Fitting a nanobody to a helical face of ribonuclease VapC

The target, ribonuclease VapC from Nevskiaceae, presents a patch of helices and loops where nonpolar side chains lie among positive charges and exposed backbone. Covering such a surface means shielding its greasy parts from water without burying polar groups that have no partner. The binder is a nanobody of 118 residues.

Target sequence: MKYLLDSNIVVAAIKGRLPVAVRLSSMRPGDIAVPIIAKMEAEMALRADTRAQNRYGKLLREFFANVRVLDFGAAEAQHAITLGGYQRQGGGAPMDNYNLLVAATALAHQLVLVTDDTLAFADVPGLDVENWLRAAV

Starting nanobody: EVQLQESGGGLVQAGGSLRLSCAASGSSKDFPIMGWYRQAPGKQREVVAVIDYLWFDNYVDSVKGRFTISRDNAKNTVYLQMNSLKPEDTAVYYCNVLTFRGGIFQEWGKGTLVTVSS

Backbone model:
Amino acid sequence: MKYLLDSNIVVAAIKGRLPVAVRLSSMRPGDIAVPIIAKMEAEMALRADTRAQNRYGKLLREFFANVRVLDFGAAEAQHAITLGGYQRQGGGAPMDNYNLLVAATALAHQLVLVTDDTLAFADVPGLDVENWLRAAV
Amino acid sequence: EVQLQESGGGLVQAGGSLRLSCAASGSSKDFPIMGWYRQAPGKQREVVAVIDYLWFDNYVDSVKGRFTISRDNAKNTVYLQMNSLKPEDTAVYYCNVLTFRGGIFQEWGKGTLVTVSS
Repeated sequence: MKYLLDSNIVVAAIKGRLPVAVRLSSMRPGDIAVPIIAKMEAEMALRADTRAQNRYGKLLREFFANVRVLDFGAAEAQHAITLGGYQRQGGGAPMDNYNLLVAATALAHQLVLVTDDTLAFADVPGLDVENWLRAAV
Repeated sequence: EVQLQESGGGLVQAGGSLRLSCAASGSSKDFPIMGWYRQAPGKQREVVAVIDYLWFDNYVDSVKGRFTISRDNAKNTVYLQMNSLKPEDTAVYYCNVLTFRGGIFQEWGKGTLVTVSS
């Protein structure tokens, strides 16, 4: 495992967005993981839009059935506790709860986080971040 | 294993048209994303177009309005209709498929040469 995909990247992959499709075409089986938080977020987003659910719901289910989904357990929680303490002490901008849990999962597994929302993670120590939807991060 | 076979390449004059085909065969029949890439001499392979199994397509800007990707899911075949061809479209064109079955898995065709003369 090398990359952890945020929900916005999973949705882009399902929709065949060119920059994401290109990166996936160079990957090996098992290079990709998704945090359970991003799976939850992607499924909730599709179910909120009947047209999107009808178009992509089956494909999204097939995607999650065939890539590794990382649970959020004690190791991830410890990273979230440490990161939350760092931010409360003025060590970077506060994160929303979903982003905190996603960052903690990436840190716990030493994975590169792939997200279109790179600014939300810019101040996380030890976290490598890439944006496959844009040229710069 | 999945095997990809491209056809339809050749020599054509600028302003002409070609239609590329790529048939996928083997044990897997479900390809969420199929696509065409090209590699010109001395350049890196670049994306041309991709299409998902619901026929939503995406194109690199340089071919928009000139190229059309399509697929036949029953035959596991992807097509590239190339119109208004330019000398800069000269390249080896490769078919690619992505599947989520067994993890993210991709296969490449052997390529078909397209030469556009001025």

Residues are numbered sequentially along each chain, not by an antibody scheme. Every structure and every verdict on binding here is computed, and none is measured. Each step edits the current lead, initially the starting nanobody, and is compared with it.

1. The first pair of edits is p.Ile33Gln + p.Phe56Asp. Ile33, in the binder's CDR1 loop, grazes target Ala13 and Gly16, while Phe56 in CDR2 rests against target Arg55. The variant ranks worse. It has no reliably modelled complex, so contacts cannot show which polar replacement is responsible.

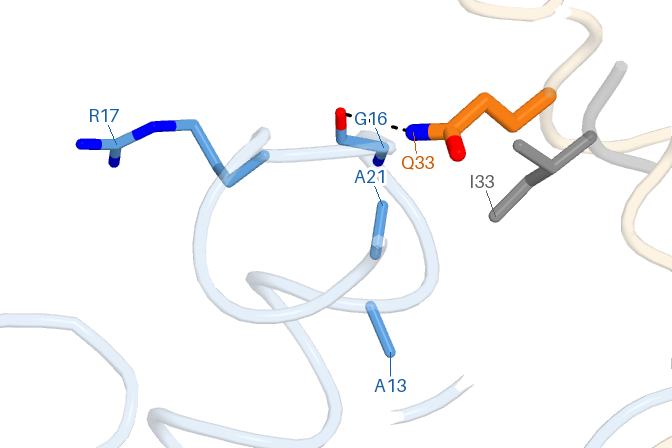
The p.Ile33Gln edit near target Ala13, Gly16, Arg17 and Ala21, with the old side chain gray, the new one orange and target residues blue. In every panel, a dashed line is a polar contact in that particular model; a bond that most other predictions lack is treated as absent in the text.

2. In p.Leu54Val + p.Gly103Tyr, the CDR2 leucine starts against target Arg55, and the CDR3 glycine shares a backbone hydrogen bond with target Asn66. The pair is predicted to weaken binding, and its placement is uncertain. Glycine allows backbone shapes that tyrosine resists, which may matter here.

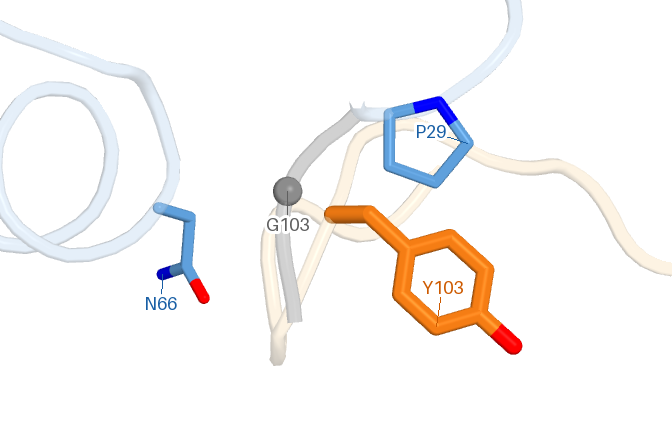
The p.Gly103Tyr edit beside target Pro29 and Asn66.

3. Next comes p.Asn58Tyr + p.Arg101Leu. Binder Asn58 in CDR2 hydrogen-bonds to the backbone of target Gly16 and touches Leu18; Arg101 in CDR3 only brushes target Asn66. This design ranks worse, with no trustworthy geometry. Plausibly, a bulky ring cannot reproduce the short amide's bond.

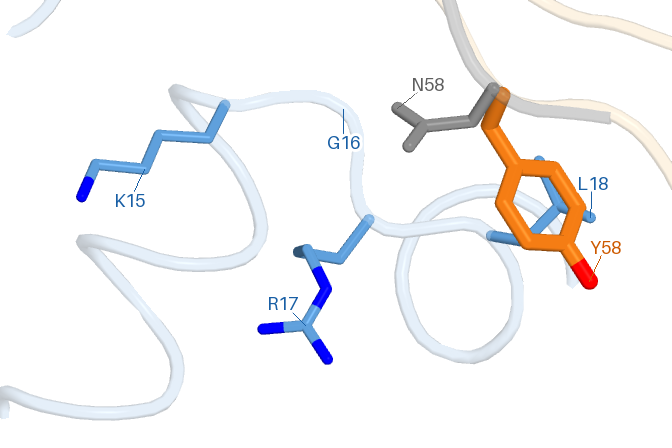
The p.Asn58Tyr variant laid onto the earlier design's pose, with target Lys15, Gly16, Arg17 and Leu18.

4. The edits p.Asn58Phe + p.Gly103Glu alter the binder residues bonded to target Gly16 and Asn66, respectively. Weaker binding is predicted, again without a dependable complex. Phenylalanine has no side-chain hydrogen-bond donor and glutamate restricts the backbone, so either could be costly.

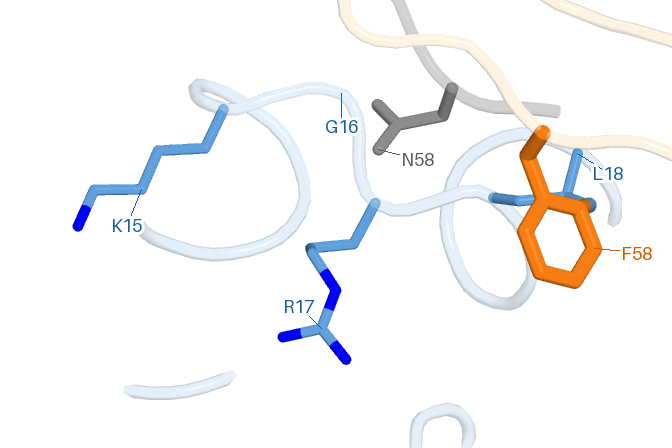
The p.Asn58Phe edit near target Lys15, Gly16, Arg17 and Leu18.

5. With p.Leu54Ile + p.Arg101Asn, the leucine against target Arg55 becomes its isomer, and the arginine skimming target Asn66 loses its charge. The result ranks worse. No convincing arrangement emerges, leaving the cost of these modest changes unexplained.

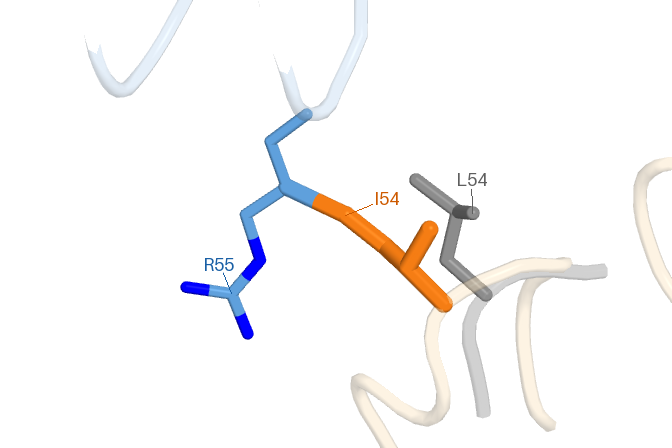
The p.Leu54Ile edit beside target Arg55.

6. Both edits in p.Phe100Tyr + p.Gly103Leu fall in CDR3, where Phe100 meets target Phe63 and Gly103 bonds to target Asn66. The variant ranks below the current lead and cannot be placed with confidence. A hydroxyl near a nonpolar surface, or added bulk in the loop, might account for this.

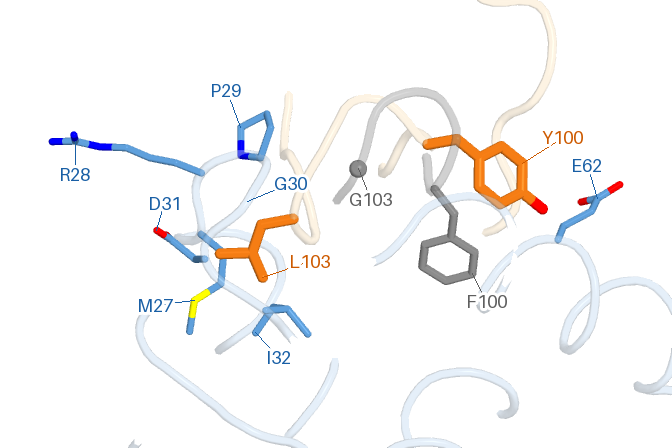
The p.Phe100Tyr + p.Gly103Leu variant laid onto the earlier design's pose, with target Met27 through Ile32 and Glu62.

7. The pair p.Asp52Thr + p.Phe56Asp moves a negative charge along CDR2. Asp52 lies at the fringe of target Ile14, Lys15 and Tyr56, and Phe56 leans on target Arg55. The design ranks far better and becomes the current lead. Thr52 now lies against target Lys15, while Asp56 forms a salt bridge with target Arg55 and both touches and hydrogen-bonds to target Tyr56. Nearby, binder Val50 reaches target Gly16, and binder Leu54 gains a backbone hydrogen bond to Arg55 and contact with Tyr56. The loop seems to seat more closely, with its charge better paired. Asp56 also appeared in step 1, so its value may depend on the accompanying edit.

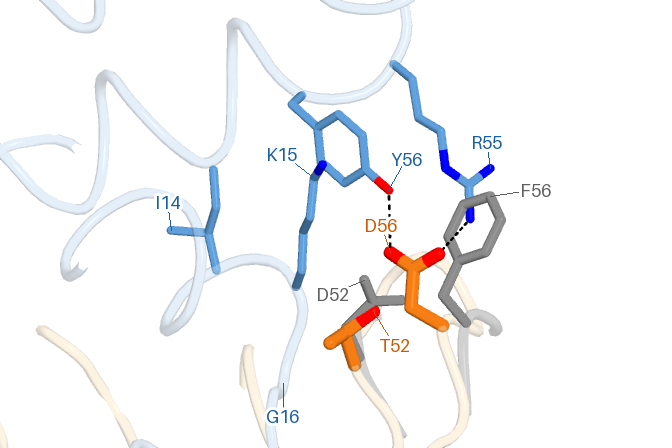
The p.Asp52Thr and p.Phe56Asp edits among target Ile14, Lys15, Gly16, Arg55 and Tyr56.

8. In p.Thr52Arg + p.Arg101Glu, binder Thr52 starts against target Lys15, and Arg101 at the edge of target Asn66. The pair is predicted to weaken binding greatly, and no credible complex results. A long cation beside lysine is a likely liability, though the charge reversal in CDR3 may contribute.

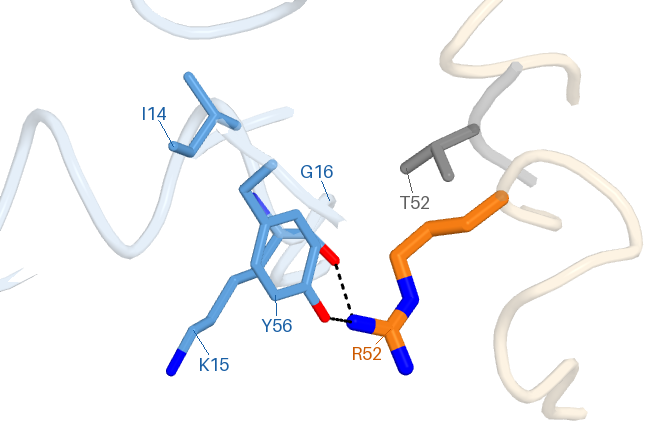
The p.Thr52Arg edit near target Ile14, Lys15, Gly16 and Tyr56.

9. The edits p.Val50Ser + p.Tyr59Val shrink two CDR2 residues. Val50 covers target Gly16, Leu18 and Ala21, whereas Tyr59 scarcely reaches Leu18. This variant ranks far worse. Ser50 bonds to the Gly16 backbone but gives up the nonpolar contacts, and Val59 stays peripheral. Binder Asn96 gains a bond to target Ser25, while CDR3 loses contacts with target Gly30 and Ile32. New hydrogen bonds apparently do not repay the lost packing.

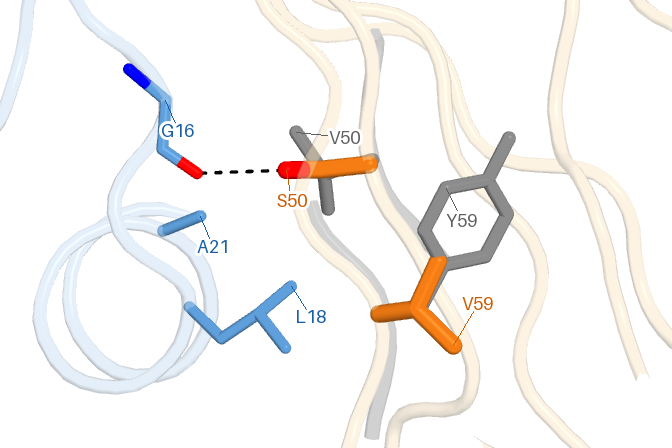
The p.Val50Ser and p.Tyr59Val edits with target Gly16, Leu18 and Ala21.

10. Now p.Thr52Leu + p.Gly103Asn changes the threonine against target Lys15 and the glycine, which in the current lead has backbone bonds to both target Gly30 and Asn66. The ranking is worse. Leu52 touches Lys15 and Gly16, and Asn103 holds Gly30 but releases Asn66. Binder Leu54 loses its contacts with target Arg55 and Tyr56, suggesting that the larger residue at 52 displaces CDR2.

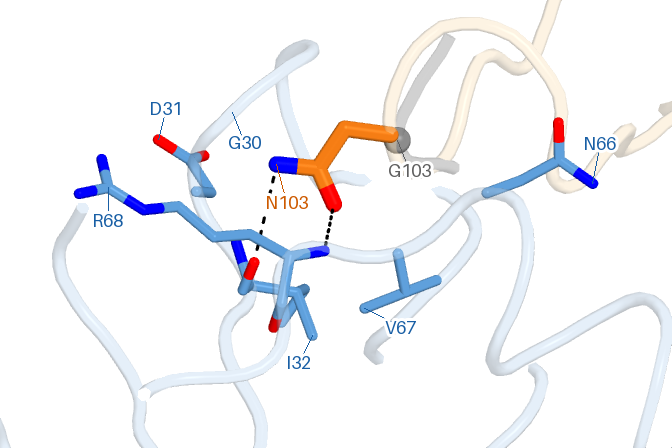
The p.Gly103Asn edit near target Gly30, Asp31, Ile32, Asn66, Val67 and Arg68.

11. Two CDR1 neighbours change in p.Pro32Leu + p.Ile33Gly. Pro32 sits against target Leu59, and Ile33 lightly touches target Ala13. Binding is predicted to weaken. Leu32 reaches target Ile14 and Phe63 instead of Leu59, and Gly33 makes no lasting contact. The links from binder Val50 to target Gly16 and from binder Gly103 to target Gly30 also go. Despite its slight contact, Ile33 may support the loop.

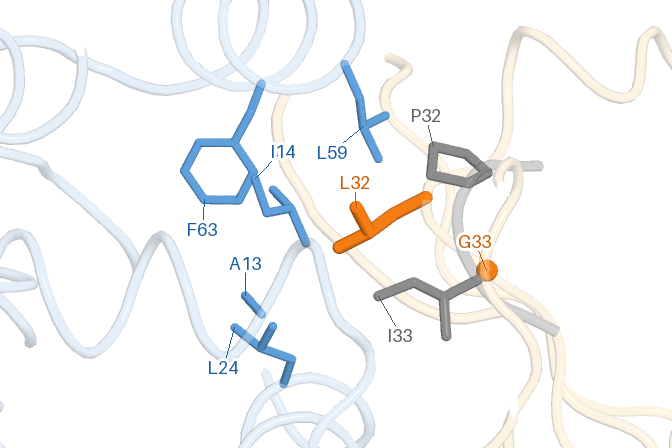
The p.Pro32Leu and p.Ile33Gly edits with target Ala13, Ile14, Leu24, Leu59 and Phe63.

12. The combination p.Pro32Leu + p.Gln106Ser replaces the same proline against target Leu59, along with a CDR3 glutamine resting on target Ser25. It is predicted to strengthen binding and becomes the current lead. Leu32 spans target Ile14, Leu59 and Phe63, a nonpolar cluster well suited to it. Ser106 stays against Ser25, hydrogen-bonds to its backbone and pairs backbones with target Met27. Binder Tyr37 and Asn96 gain bonds to the backbones of target Ala21 and Ser25, respectively, although the Gly103 bond to target Gly30 is lost. Leucine may fill space while the shorter serine permits a closer approach, but neither edit is tested alone.

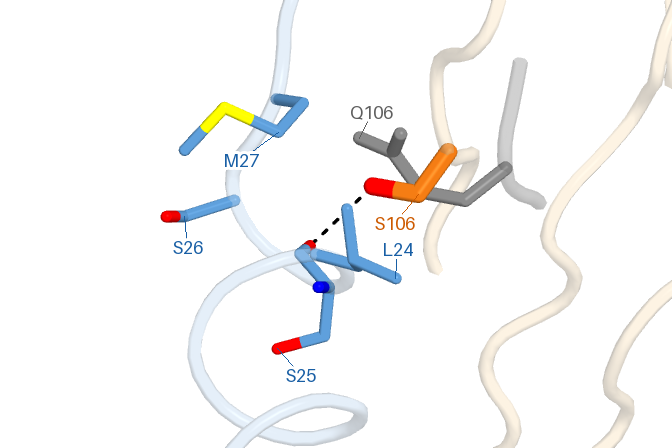
The p.Gln106Ser edit beside target Leu24, Ser25, Ser26 and Met27.

13. The pair p.Leu54Trp + p.Asp56Trp puts two large rings in CDR2. Leu54 touches target Arg55, Tyr56 and Leu59 and bonds through its backbone to Arg55; Asp56 has its salt bridge to Arg55 and hydrogen bond to Tyr56. The design ranks worse. Trp54 keeps only Leu59, and Trp56 lies against target Lys15, Arg55 and Tyr56 without those polar bonds. The bulk probably spoils a close fit.

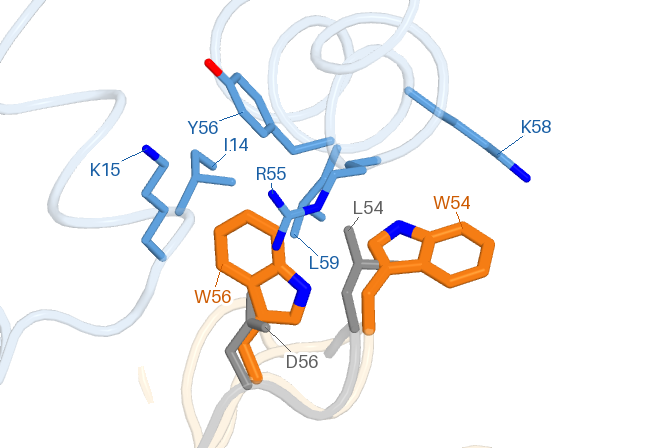
The p.Leu54Trp and p.Asp56Trp edits with target Ile14, Lys15, Arg55, Tyr56, Lys58 and Leu59.

14. In p.Leu98Ile + p.Ile104Val, the original CDR3 residues contact target Leu24 (from Leu98) and target Phe63 and Val67 (from Ile104). The ranking is about the same, so the current lead stays. Both replacements keep those partners, with Ile98 adding target Ala21 and Ser25, and Val104 adding target Ile32. These sites seem to accept similar aliphatic shapes, and extra contacts need not bring a gain.

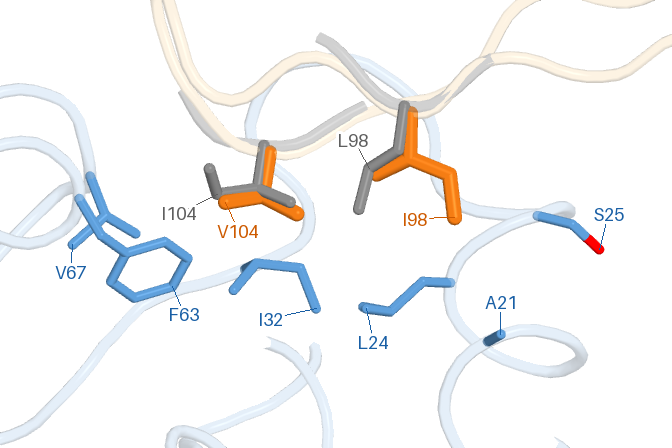
The p.Leu98Ile and p.Ile104Val edits with target Ala21, Leu24, Ser25, Ile32, Phe63 and Val67.

15. With p.Thr52Tyr + p.Phe105Gly, the threonine against target Lys15 grows, and a CDR3 ring covering target Arg28 and Pro29 is removed. Much weaker binding is predicted. Tyr52 shifts onto target Gly16 and bonds to the Ala13 and Gly16 backbones, while Gly105 hardly reaches the target. Binder Leu32, Tyr37 and Val50 lose their links to target Ile14, Ala21 and Gly16, respectively. Crowding at one site and an emptied space at the other may both contribute.

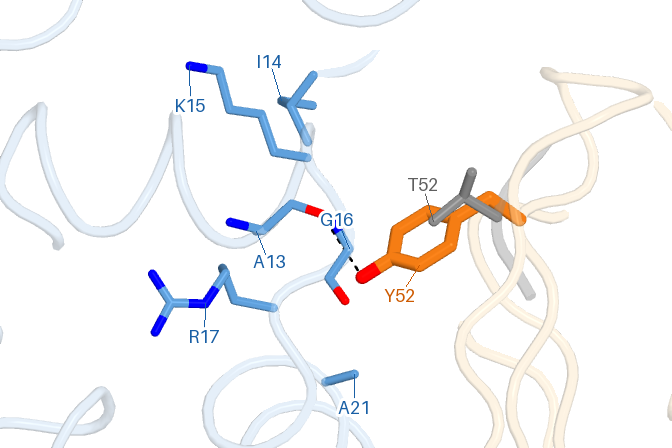
The p.Thr52Tyr edit near target Ala13 through Arg17 and Ala21.

16. The edits p.Leu54Val + p.Leu98Ile change the binder leucine against target Arg55, Tyr56 and Leu59 and the one against target Leu24. Predicted binding is essentially unchanged, and neither edit is kept. Val54 retains the backbone bond to Arg55 and touches Tyr56 and Leu59, and Ile98 still meets Leu24. Binder Asp56 gains contact with Tyr56, while Tyr37 and Asn96 lose their bonds to the target backbone. Valine's apparent fit here hints that step 2 suffered from its glycine edit, though that design had a different background.

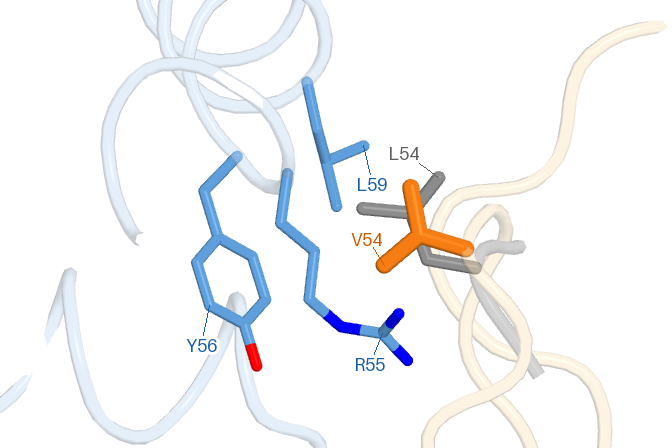
The p.Leu54Val edit beside target Arg55, Tyr56 and Leu59.

17. In p.Asp56Thr + p.Gly102Asn, the aspartate begins bonded to target Arg55 and Tyr56, and the CDR3 glycine just skims target Gly30 and Asn66. The variant ranks about level with the current lead, which is retained. Thr56 only brushes target Lys15 and Arg55, and Asn102 stays marginal. The backbone bond to Asn66 passes from binder Gly103 to Phe100, and binder Ser106 trades the backbone of target Ser25 for that of Leu24. The salt bridge thus appears dispensable in this setting, and the contacts do not clearly explain why.

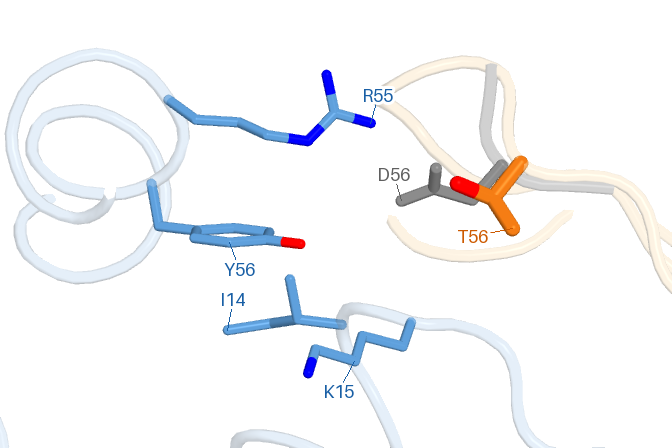
The p.Asp56Thr edit near target Ile14, Lys15, Arg55 and Tyr56.

18. The pair p.Leu54Trp + p.Gly103Ala enlarges the leucine against target Arg55, Tyr56 and Leu59 and the glycine bonded to target Asn66. It ranks worse. Trp54 again keeps only Leu59, and Ala103 loses the backbone bond, although binder Ile104 now touches Asn66. The repeated loss of contacts suggests that tryptophan is too large for position 54, but alanine may share the blame.

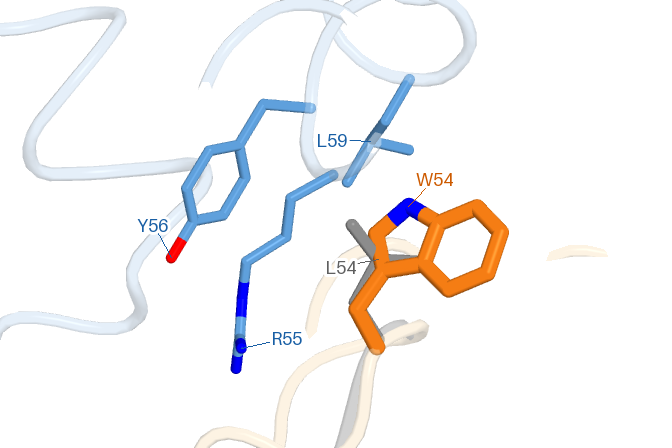
The p.Leu54Trp edit beside target Arg55, Tyr56 and Leu59.

The best design overall comes from step 12 and carries p.Pro32Leu + p.Asp52Thr + p.Phe56Asp + p.Gln106Ser. It ranks far better than the starting nanobody, and its interface is predicted with confidence.

Final nanobody: EVQLQESGGGLVQAGGSLRLSCAASGSSKDFLIMGWYRQAPGKQREVVAVITYLWDDNYVDSVKGRFTISRDNAKNTVYLQMNSLKPEDTAVYYCNVLTFRGGIFSEWGKGTLVTVSS

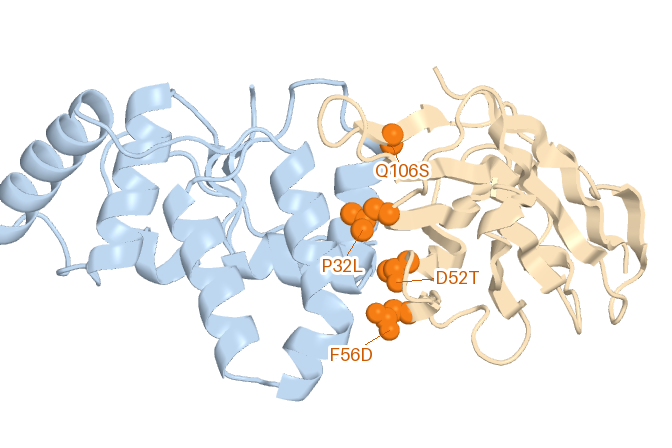
The whole final complex, with the target pale blue, the binder pale orange and side chains that differ from the start as orange spheres.

Because every edit comes in a pair, preferences at single positions are inferences. The predictions favor a nonpolar core of moderate-sized side chains: binder Leu32 against target Ile14, Leu59 and Phe63, Val50 over target Leu18 and Ala21, and aliphatic residues at binder 54, 98 and 104. The best design also keeps Ile33 against target Ala21, Phe100 against target Leu59 and Asn66, and Phe105 over target Arg28 and Pro29.

Around that core, the predictions favor compact polar residues. Binder Thr52 suits target Lys15, and Asp56 pairs with target Arg55 and Tyr56, though threonine at 56 is tolerated. Binder Asn58 bonds to the target backbone at Lys15 and Gly16, while Tyr37, Asn96, Ser106 and Trp108 engage it at Ala21, Ser25 and Met27.

The changes to avoid, on these predictions, are large side chains at binder 52, tryptophan at 54, aromatic rings at 58, serine at 50, and glycine at 33 or 105. Every variant replacing binder Ile33, Arg101 or Gly103 ranks worse, so these are best left in place, even where their direct contact with the target is slight.